Side-chain replacements in an antibody against a RelE/StbE toxin

The target is a bacterial addiction module toxin of the RelE/StbE family.

Target sequence: MNRDIVWTTQFKKDYKLALKRHLNIDLLDDIIRALSRGETLPEKNKDHALSGDWIGHRECHIQPDWLLVYRIEDDVLVLTLARTGTHSDLFGK

Starting antibody Fv, numbered sequentially along each chain: VH: EVQLVQSGAEVKKPGSSVKVSCKASGYTFSNAYFSWVRQAPGQGLEWMGEIAPLQGTTYYAQKFQGRVTITADESTSTAYMELSSLRSEDTAVYYCARLGNQKGKPKEYWGQGTLVTVSS VL: NFMLTQPHSVSESPGKTVTISCTRSSGKIISKNVQWYQQRPGSAPTTVIYRNGKRASGVPDRFSGSIDSSSNSASLTISGLKTEDEADYYCQSVDSSTGSDVFGGGTKLTVL

Structure prediction before any mutation:
Amino acid sequence: MNRDIVWTTQFKKDYKLALKRHLNIDLLDDIIRALSRGETLPEKNKDHALSGDWIGHRECHIQPDWLLVYRIEDDVLVLTLARTGTHSDLFGK
Amino acid sequence: EVQLVQSGAEVKKPGSSVKVSCKASGYTFSNAYFSWVRQAPGQGLEWMGEIAPLQGTTYYAQKFQGRVTITADESTSTAYMELSSLRSEDTAVYYCARLGNQKGKPKEYWGQGTLVTVSS
Amino acid sequence: NFMLTQPHSVSESPGKTVTISCTRSSGKIISKNVQWYQQRPGSAPTTVIYRNGKRASGVPDRFSGSIDSSSNSASLTISGLKTEDEADYYCQSVDSSTGSDVFGGGTKLTVL
């Protein structure tokens, strides 16, 4: 049973930017699908919980400098996609 | 109330194509995948593929690759499954399924099924 | 790439307990979540168990799911059997190498 997927307004913009930059969007889509199915990501994706301003969110690496920030609410089976992009795009220069 | 309503039964000749629709209603918000599963008479469940409606990304079982096309129209919450080059062994009930969330309680909903009969 | 093997049929009396097995042929059962579906004659399947042991909304607590790593299997257990539990039951997991869902062959439960 999959999770419902929610795109934040900022994630929609980030996704369009990834497309304009000609990033391999299939890599992102495959990770989203794995997360929606409740799968554990491989260790190469360095999936981990965030703290501070991003408490309640997780981060994984699609590629070394391509990140996905997301939130899971398992009581309601929701996967929220918050941000994607480089460290600079998401956390400053 | 969450419902998935599928198009009606069809009788097809070998070599033709069929397109089955699946309309979801009653969602407050949902971008969940539409999945397609079939069941031949007296047989078990067989996964065919699914679509992520917002991205349009599709995933197909290898057995159906090249013969199945799954599409979605997010504005009407409708998915479609088209199977081409039909054979007698494609005679089955075709189901769509989607996760819904009604009153904060997630549940997987299935359509009523669409019988496709392939005969000469 | 792998199969999920279920017994073809099981039967038990009302009020008793039945367990339906689902054995994975290759790779580890614990690597992916297992779902269980109930299908009554003439009806679409419904989810009863998801993510190994979580009950779907509206499913009575007499339904439970478990994983046994040593036998590489999942189990659906139904206690306090009722005649309305008579149905076909399917386990399902994911083949990560192909991204496909895999269903077990199904088990017909008869309540005598």

All structures and binding outcomes here are computed predictions, not measurements.

Which way does predicted affinity move with heavy-chain tyrosine 33 to lysine and threonine 57 to glutamate? Sharply downward. In the starting design, our first parent, Tyr33 in CDR-H1 rests against target Ile5 and Arg33, and Thr57 in CDR-H2 hydrogen-bonds to target Asp29. The variant cannot be placed reliably. Each replacement would approach a like charge, so repulsion is plausible, though neither is tested alone.

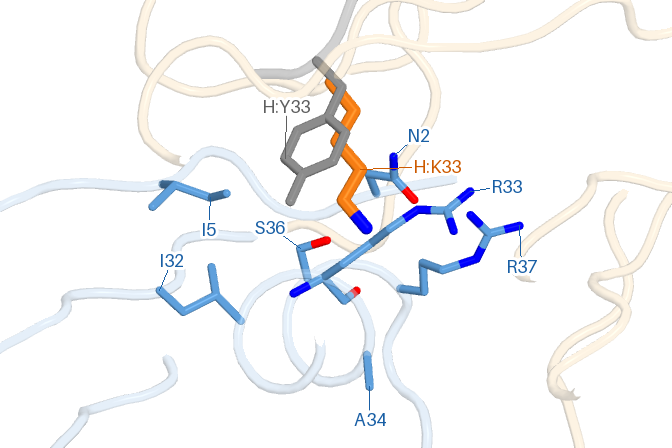
Heavy-chain tyrosine 33 (gray) to lysine (orange), overlaid on the parent's pose, with target Ile5, Arg33 and Arg37 in blue. In every panel, a dashed line is a polar contact in that particular model; the text follows the consensus of the predictions, so the two can differ.

Does heavy-chain leucine 99 to tyrosine push modelled affinity up or down? Neither, it seems, so the parent stays. This CDR-H3 leucine touches target Met1, Asn2, Arg3 and Leu77. Tyrosine keeps those contacts, reaches target Asp4 and hydrogen-bonds to the backbone of target Val76. The ring apparently fits, but its extra contacts bring no clear gain.

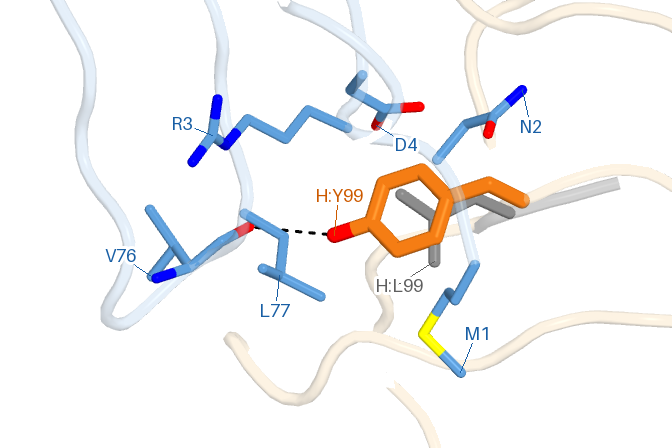
Heavy-chain leucine 99 to tyrosine, with target Met1 through Asp4, Val76 and Leu77.

Is the variant with heavy-chain glutamate 50 to aspartate predicted to bind better? No, it is comparable and is not kept. The CDR-H2 glutamate forms salt bridges with target Arg33 and Arg37. The shorter aspartate makes no lasting contact, and the pose shifts. Either the bridges contribute little or the shift compensates.

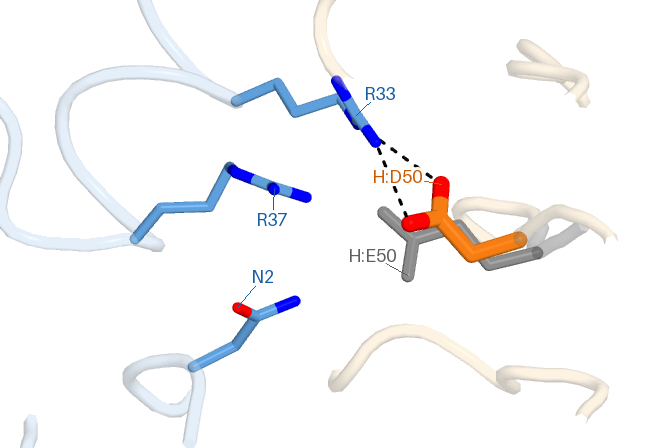
Heavy-chain glutamate 50 to aspartate, with target Asn2, Arg33 and Arg37.

How does heavy-chain asparagine 101 to arginine change predicted binding? It boosts it, and this variant becomes the parent. The CDR-H3 asparagine only grazes target Val76 and Val78. Arginine forms a salt bridge with target Asp4, lies against target Val76 and hydrogen-bonds to the target backbone at Val76 and Leu77. In this setting, its reach and hydrogen-bond donors probably secure a loose part of the interface.

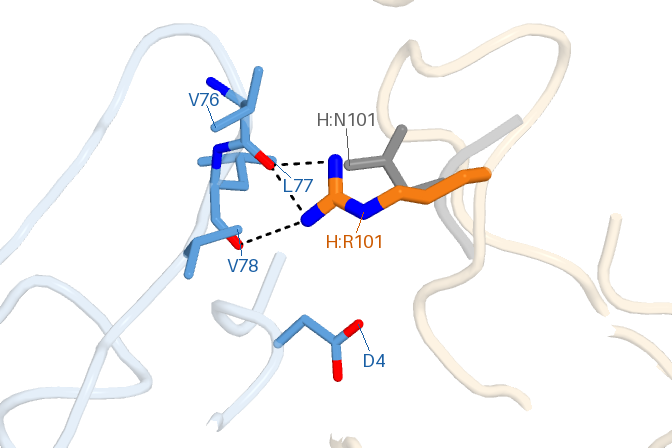
Heavy-chain asparagine 101 to arginine, with target Asp4, Val76 and Leu77.

Where does computed affinity go with heavy-chain glycine 104 to alanine and light-chain arginine 51 to phenylalanine? Downward. Arg51 in CDR-L2 pairs with target Asp74, despite sitting near the positive target Arg3. Phenylalanine touches both, plus target Leu77, but cannot form a salt bridge. In CDR-H3, alanine loses glycine's faint contact with target Val76. The missing bridge is a likely cause, but this trial cannot separate the replacements.

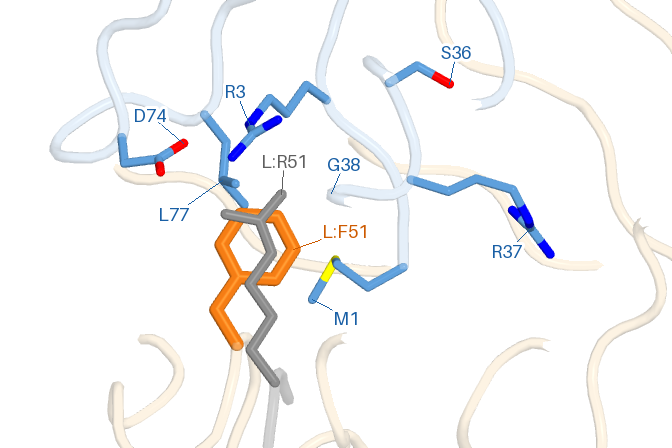
Light-chain arginine 51 to phenylalanine, with target Arg3, Asp74 and Leu77.

Would you expect heavy-chain alanine 52 to leucine, together with light-chain asparagine 33 to tyrosine, to raise or lower affinity? The prediction is lower. Leucine in CDR-H2 reaches target Ile5, where alanine has no stable contact. Tyrosine in CDR-L1 leans on target Gly38, which asparagine only brushes. Elsewhere, heavy-chain Gln55 trades packing against target Tyr15 and Asp29 for a hydrogen bond to the latter. These mixed changes do not explain the decline or assign it to either replacement.

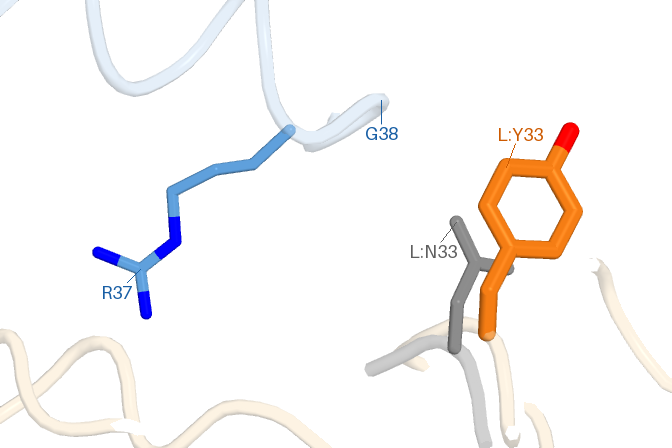
Light-chain asparagine 33 to tyrosine, with target Arg37 and Gly38.

Does heavy-chain arginine 101 to threonine give a better predicted binder? No, a far worse one. The salt bridge to target Asp4 and the hydrogen bonds to the target backbone at Val76 and Leu77 disappear. Threonine, short and branched, seems unable to reach these partners.

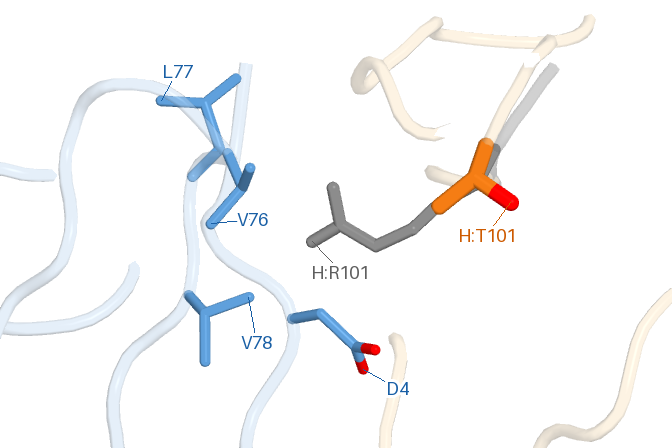
Heavy-chain arginine 101 to threonine, with target Asp4, Val76 and Leu77.

What does heavy-chain alanine 32 to aspartate do to modelled binding? It erodes it severely. The CDR-H1 alanine sits just within reach of target Arg3 and Asp4, and aspartate puts a negative charge beside the latter. Repulsion may unsettle CDR-H3 too, since heavy-chain Leu99 and Arg101 lose contacts with target Leu77.

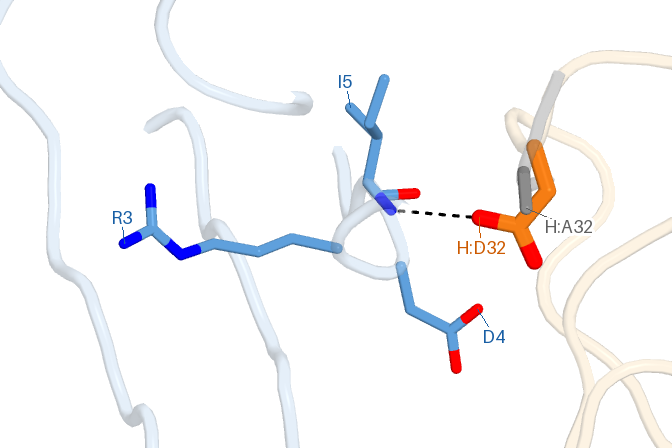
Heavy-chain alanine 32 to aspartate, with target Arg3, Asp4 and Ile5.

In which direction does light-chain arginine 51 to threonine move predicted affinity? Steeply downward. Threonine only skims target Leu77, and the salt bridge to target Asp74 is gone, as is the one between light-chain Lys32 and target Glu39. Read alongside the phenylalanine trial, this suggests that arginine's pairing outweighs the cost of sitting near target Arg3.

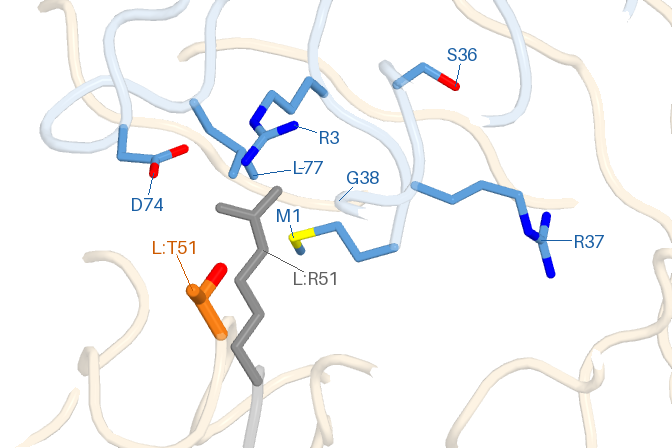
Light-chain arginine 51 to threonine, with target Arg3, Asp74 and Leu77.

Does light-chain aspartate 101 to leucine send computed affinity up or down? Down. This CDR-L3 aspartate forms a salt bridge with target Arg37, which leucine hardly contacts. A hydrocarbon side chain offers that arginine neither an opposite charge nor a hydrogen bond, which probably explains the drop.

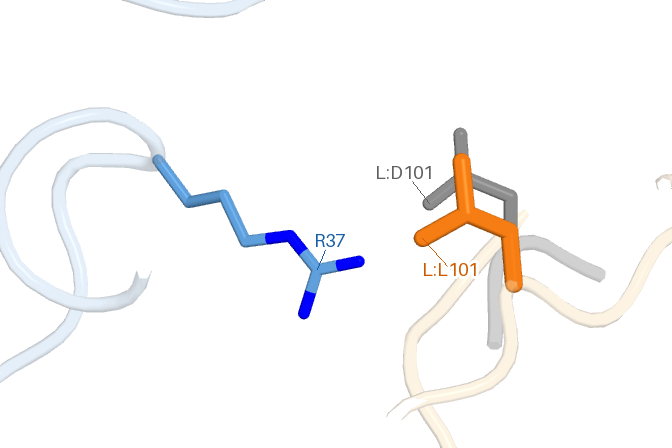
Light-chain aspartate 101 to leucine, with target Arg37.

Is binding predicted to improve with light-chain lysine 32 to histidine and serine 100 to lysine? No, it worsens. In CDR-L1, the mostly neutral histidine still touches target Glu39 but loses lysine's salt bridge. In CDR-L3, a glancing contact with target Arg37 gives way to one with target Arg33, now from a positive side chain. Either change in charge could be responsible.

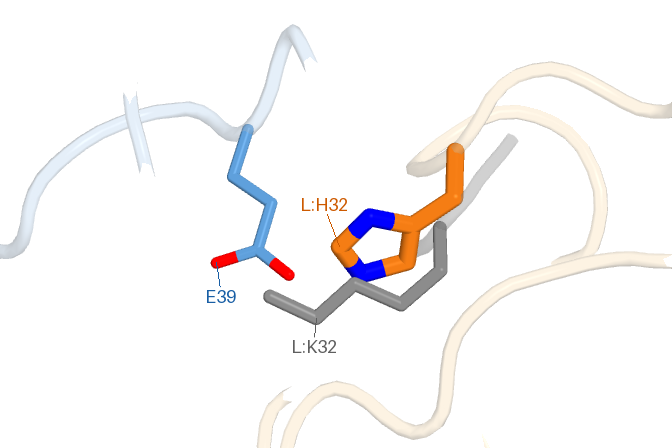
Light-chain lysine 32 to histidine, with target Glu39.

How does heavy-chain proline 106 to tyrosine affect expected binding? It weakens it greatly. The parent's proline nestles against target Val76 and Leu77 and may also hold CDR-H3 in shape. The variant has no dependable pose, so crowding by the larger ring or a change in loop shape remains conjecture.

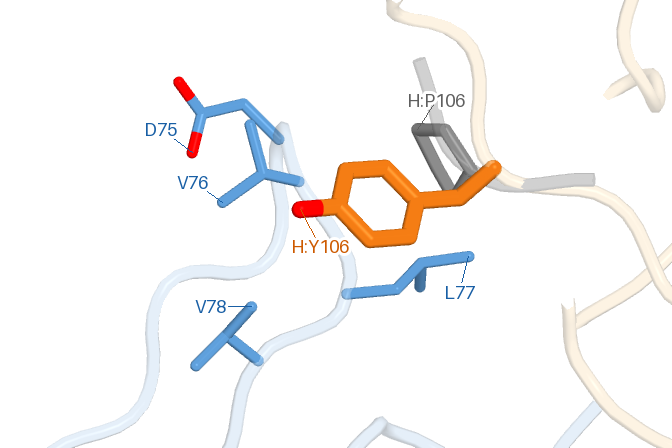
Heavy-chain proline 106 to tyrosine, with target Asp75 through Val78.

Which way does modelled affinity go with heavy-chain glutamate 108 to arginine? Far downward. This CDR-H3 glutamate lies against target Met1, which arginine scarcely reaches. Heavy-chain Leu99 also loses target Leu77, and light-chain Lys32 loses its bridge to target Glu39. A positive charge may be unwelcome near the target's amino terminus.

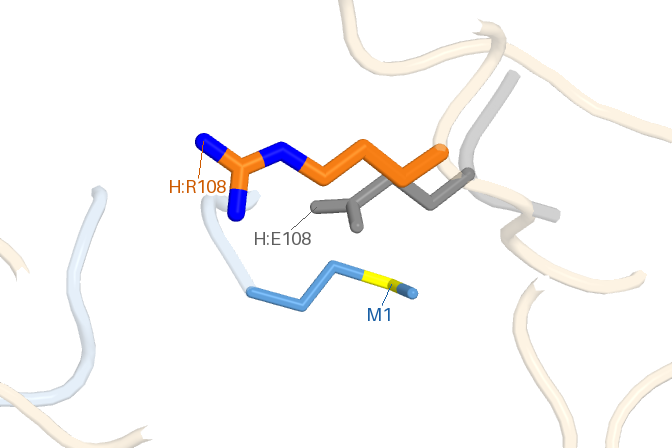
Heavy-chain glutamate 108 to arginine, with target Met1.

And does heavy-chain glutamate 108 to tyrosine push predicted affinity up or down? Down, again by a lot. Tyrosine keeps the contact with target Met1, although the bridge from light-chain Lys32 to target Glu39 is again lost. Touching the methionine is apparently not enough, and both trials at this position suggest that glutamate's charge or smaller size matters.

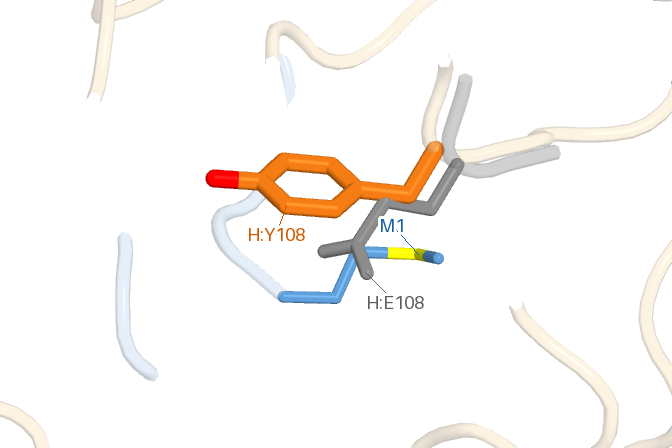
Heavy-chain glutamate 108 to tyrosine, with target Met1.

Is the variant with heavy-chain alanine 52 to leucine and arginine 101 to asparagine predicted to be the better binder? Yes, by a wide margin, and it becomes the parent. Leucine again meets target Ile5. Asparagine gives up arginine's salt bridge but now hydrogen-bonds to target Asp4 and to the target backbone at Asn2 and Leu77. Meanwhile, heavy-chain Arg98 takes over the bridge to Asp4.

Because asparagine is the original residue, this variant differs from the start only by heavy-chain Leu52, and it is predicted to bind far better than the start too. That comparison credits the leucine, whose hydrophobic contact may seat the antibody so that asparagine can engage. Context seems to matter, since the same leucine appears in a losing variant with heavy-chain Arg101 and light-chain Tyr33.

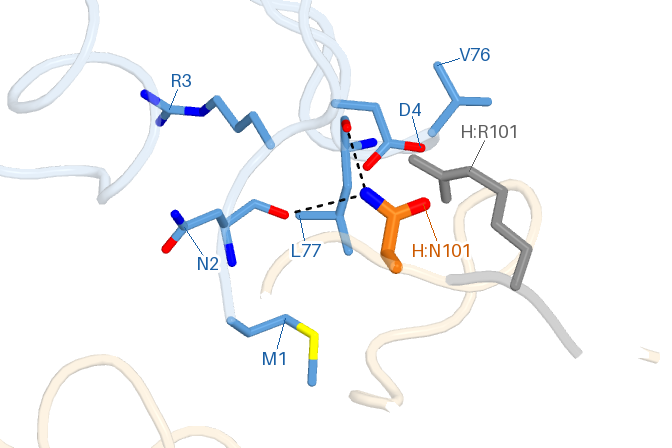
Heavy-chain arginine 101 to asparagine, with the earlier binder overlaid on the variant's pose, beside target Asn2, Asp4 and Leu77.

What does light-chain tyrosine 50 to aspartate do to computed binding? It erodes it badly. This framework tyrosine rests against target Met1, and the variant yields no trustworthy pose. A small, charged side chain probably cannot replace the broad surface that an aromatic ring offers methionine.

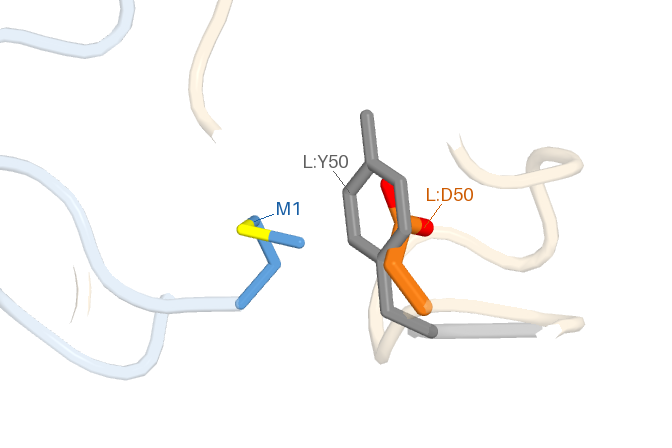
Light-chain tyrosine 50 to aspartate, overlaid on the parent's pose, with target Met1.

The best predicted design overall is the starting antibody with heavy-chain alanine 52 to leucine: VH: EVQLVQSGAEVKKPGSSVKVSCKASGYTFSNAYFSWVRQAPGQGLEWMGEILPLQGTTYYAQKFQGRVTITADESTSTAYMELSSLRSEDTAVYYCARLGNQKGKPKEYWGQGTLVTVSS VL: NFMLTQPHSVSESPGKTVTISCTRSSGKIISKNVQWYQQRPGSAPTTVIYRNGKRASGVPDRFSGSIDSSSNSASLTISGLKTEDEADYYCQSVDSSTGSDVFGGGTKLTVL

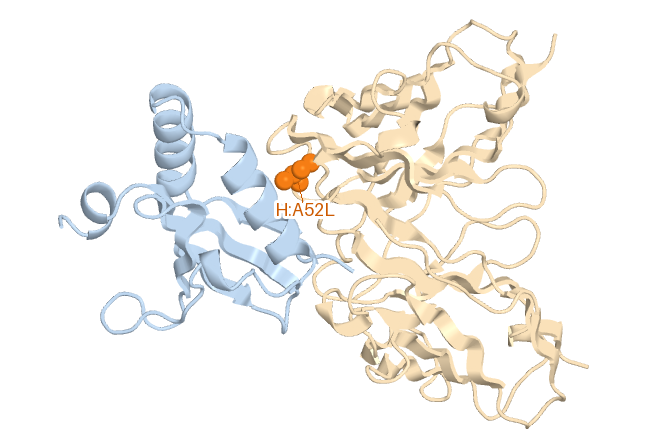
The final complex, with the target pale blue, the binder pale orange and heavy-chain Leu52 as orange spheres.

The predictions favor a binder that grips the target's first few residues and the neighboring Leu77. That means hydrophobic side chains at heavy-chain 52 and 54 for target Ile5 and Trp7, and an aromatic ring at light-chain 50 for target Met1, joined by heavy-chain Pro106 and Glu108. Heavy-chain 99 accepts leucine or tyrosine. Heavy-chain 101 does best when it hydrogen-bonds to the target backbone, as arginine does with heavy-chain Ala52 and asparagine does with Leu52.

Around this core, the predictions favor complementary charges: heavy-chain Arg98 for target Asp4, light-chain Arg51 for target Asp74, and light-chain Asp101 for target Arg37. Heavy-chain 50 tolerates either acid, while heavy-chain Tyr33 and Thr57, tested only together, seem worth keeping. The things to avoid are an acid at heavy-chain 32 or light-chain 50, threonine at heavy-chain 101, bulky replacements at heavy-chain 106 and 108, and loss of charge at light-chain 51 or 101.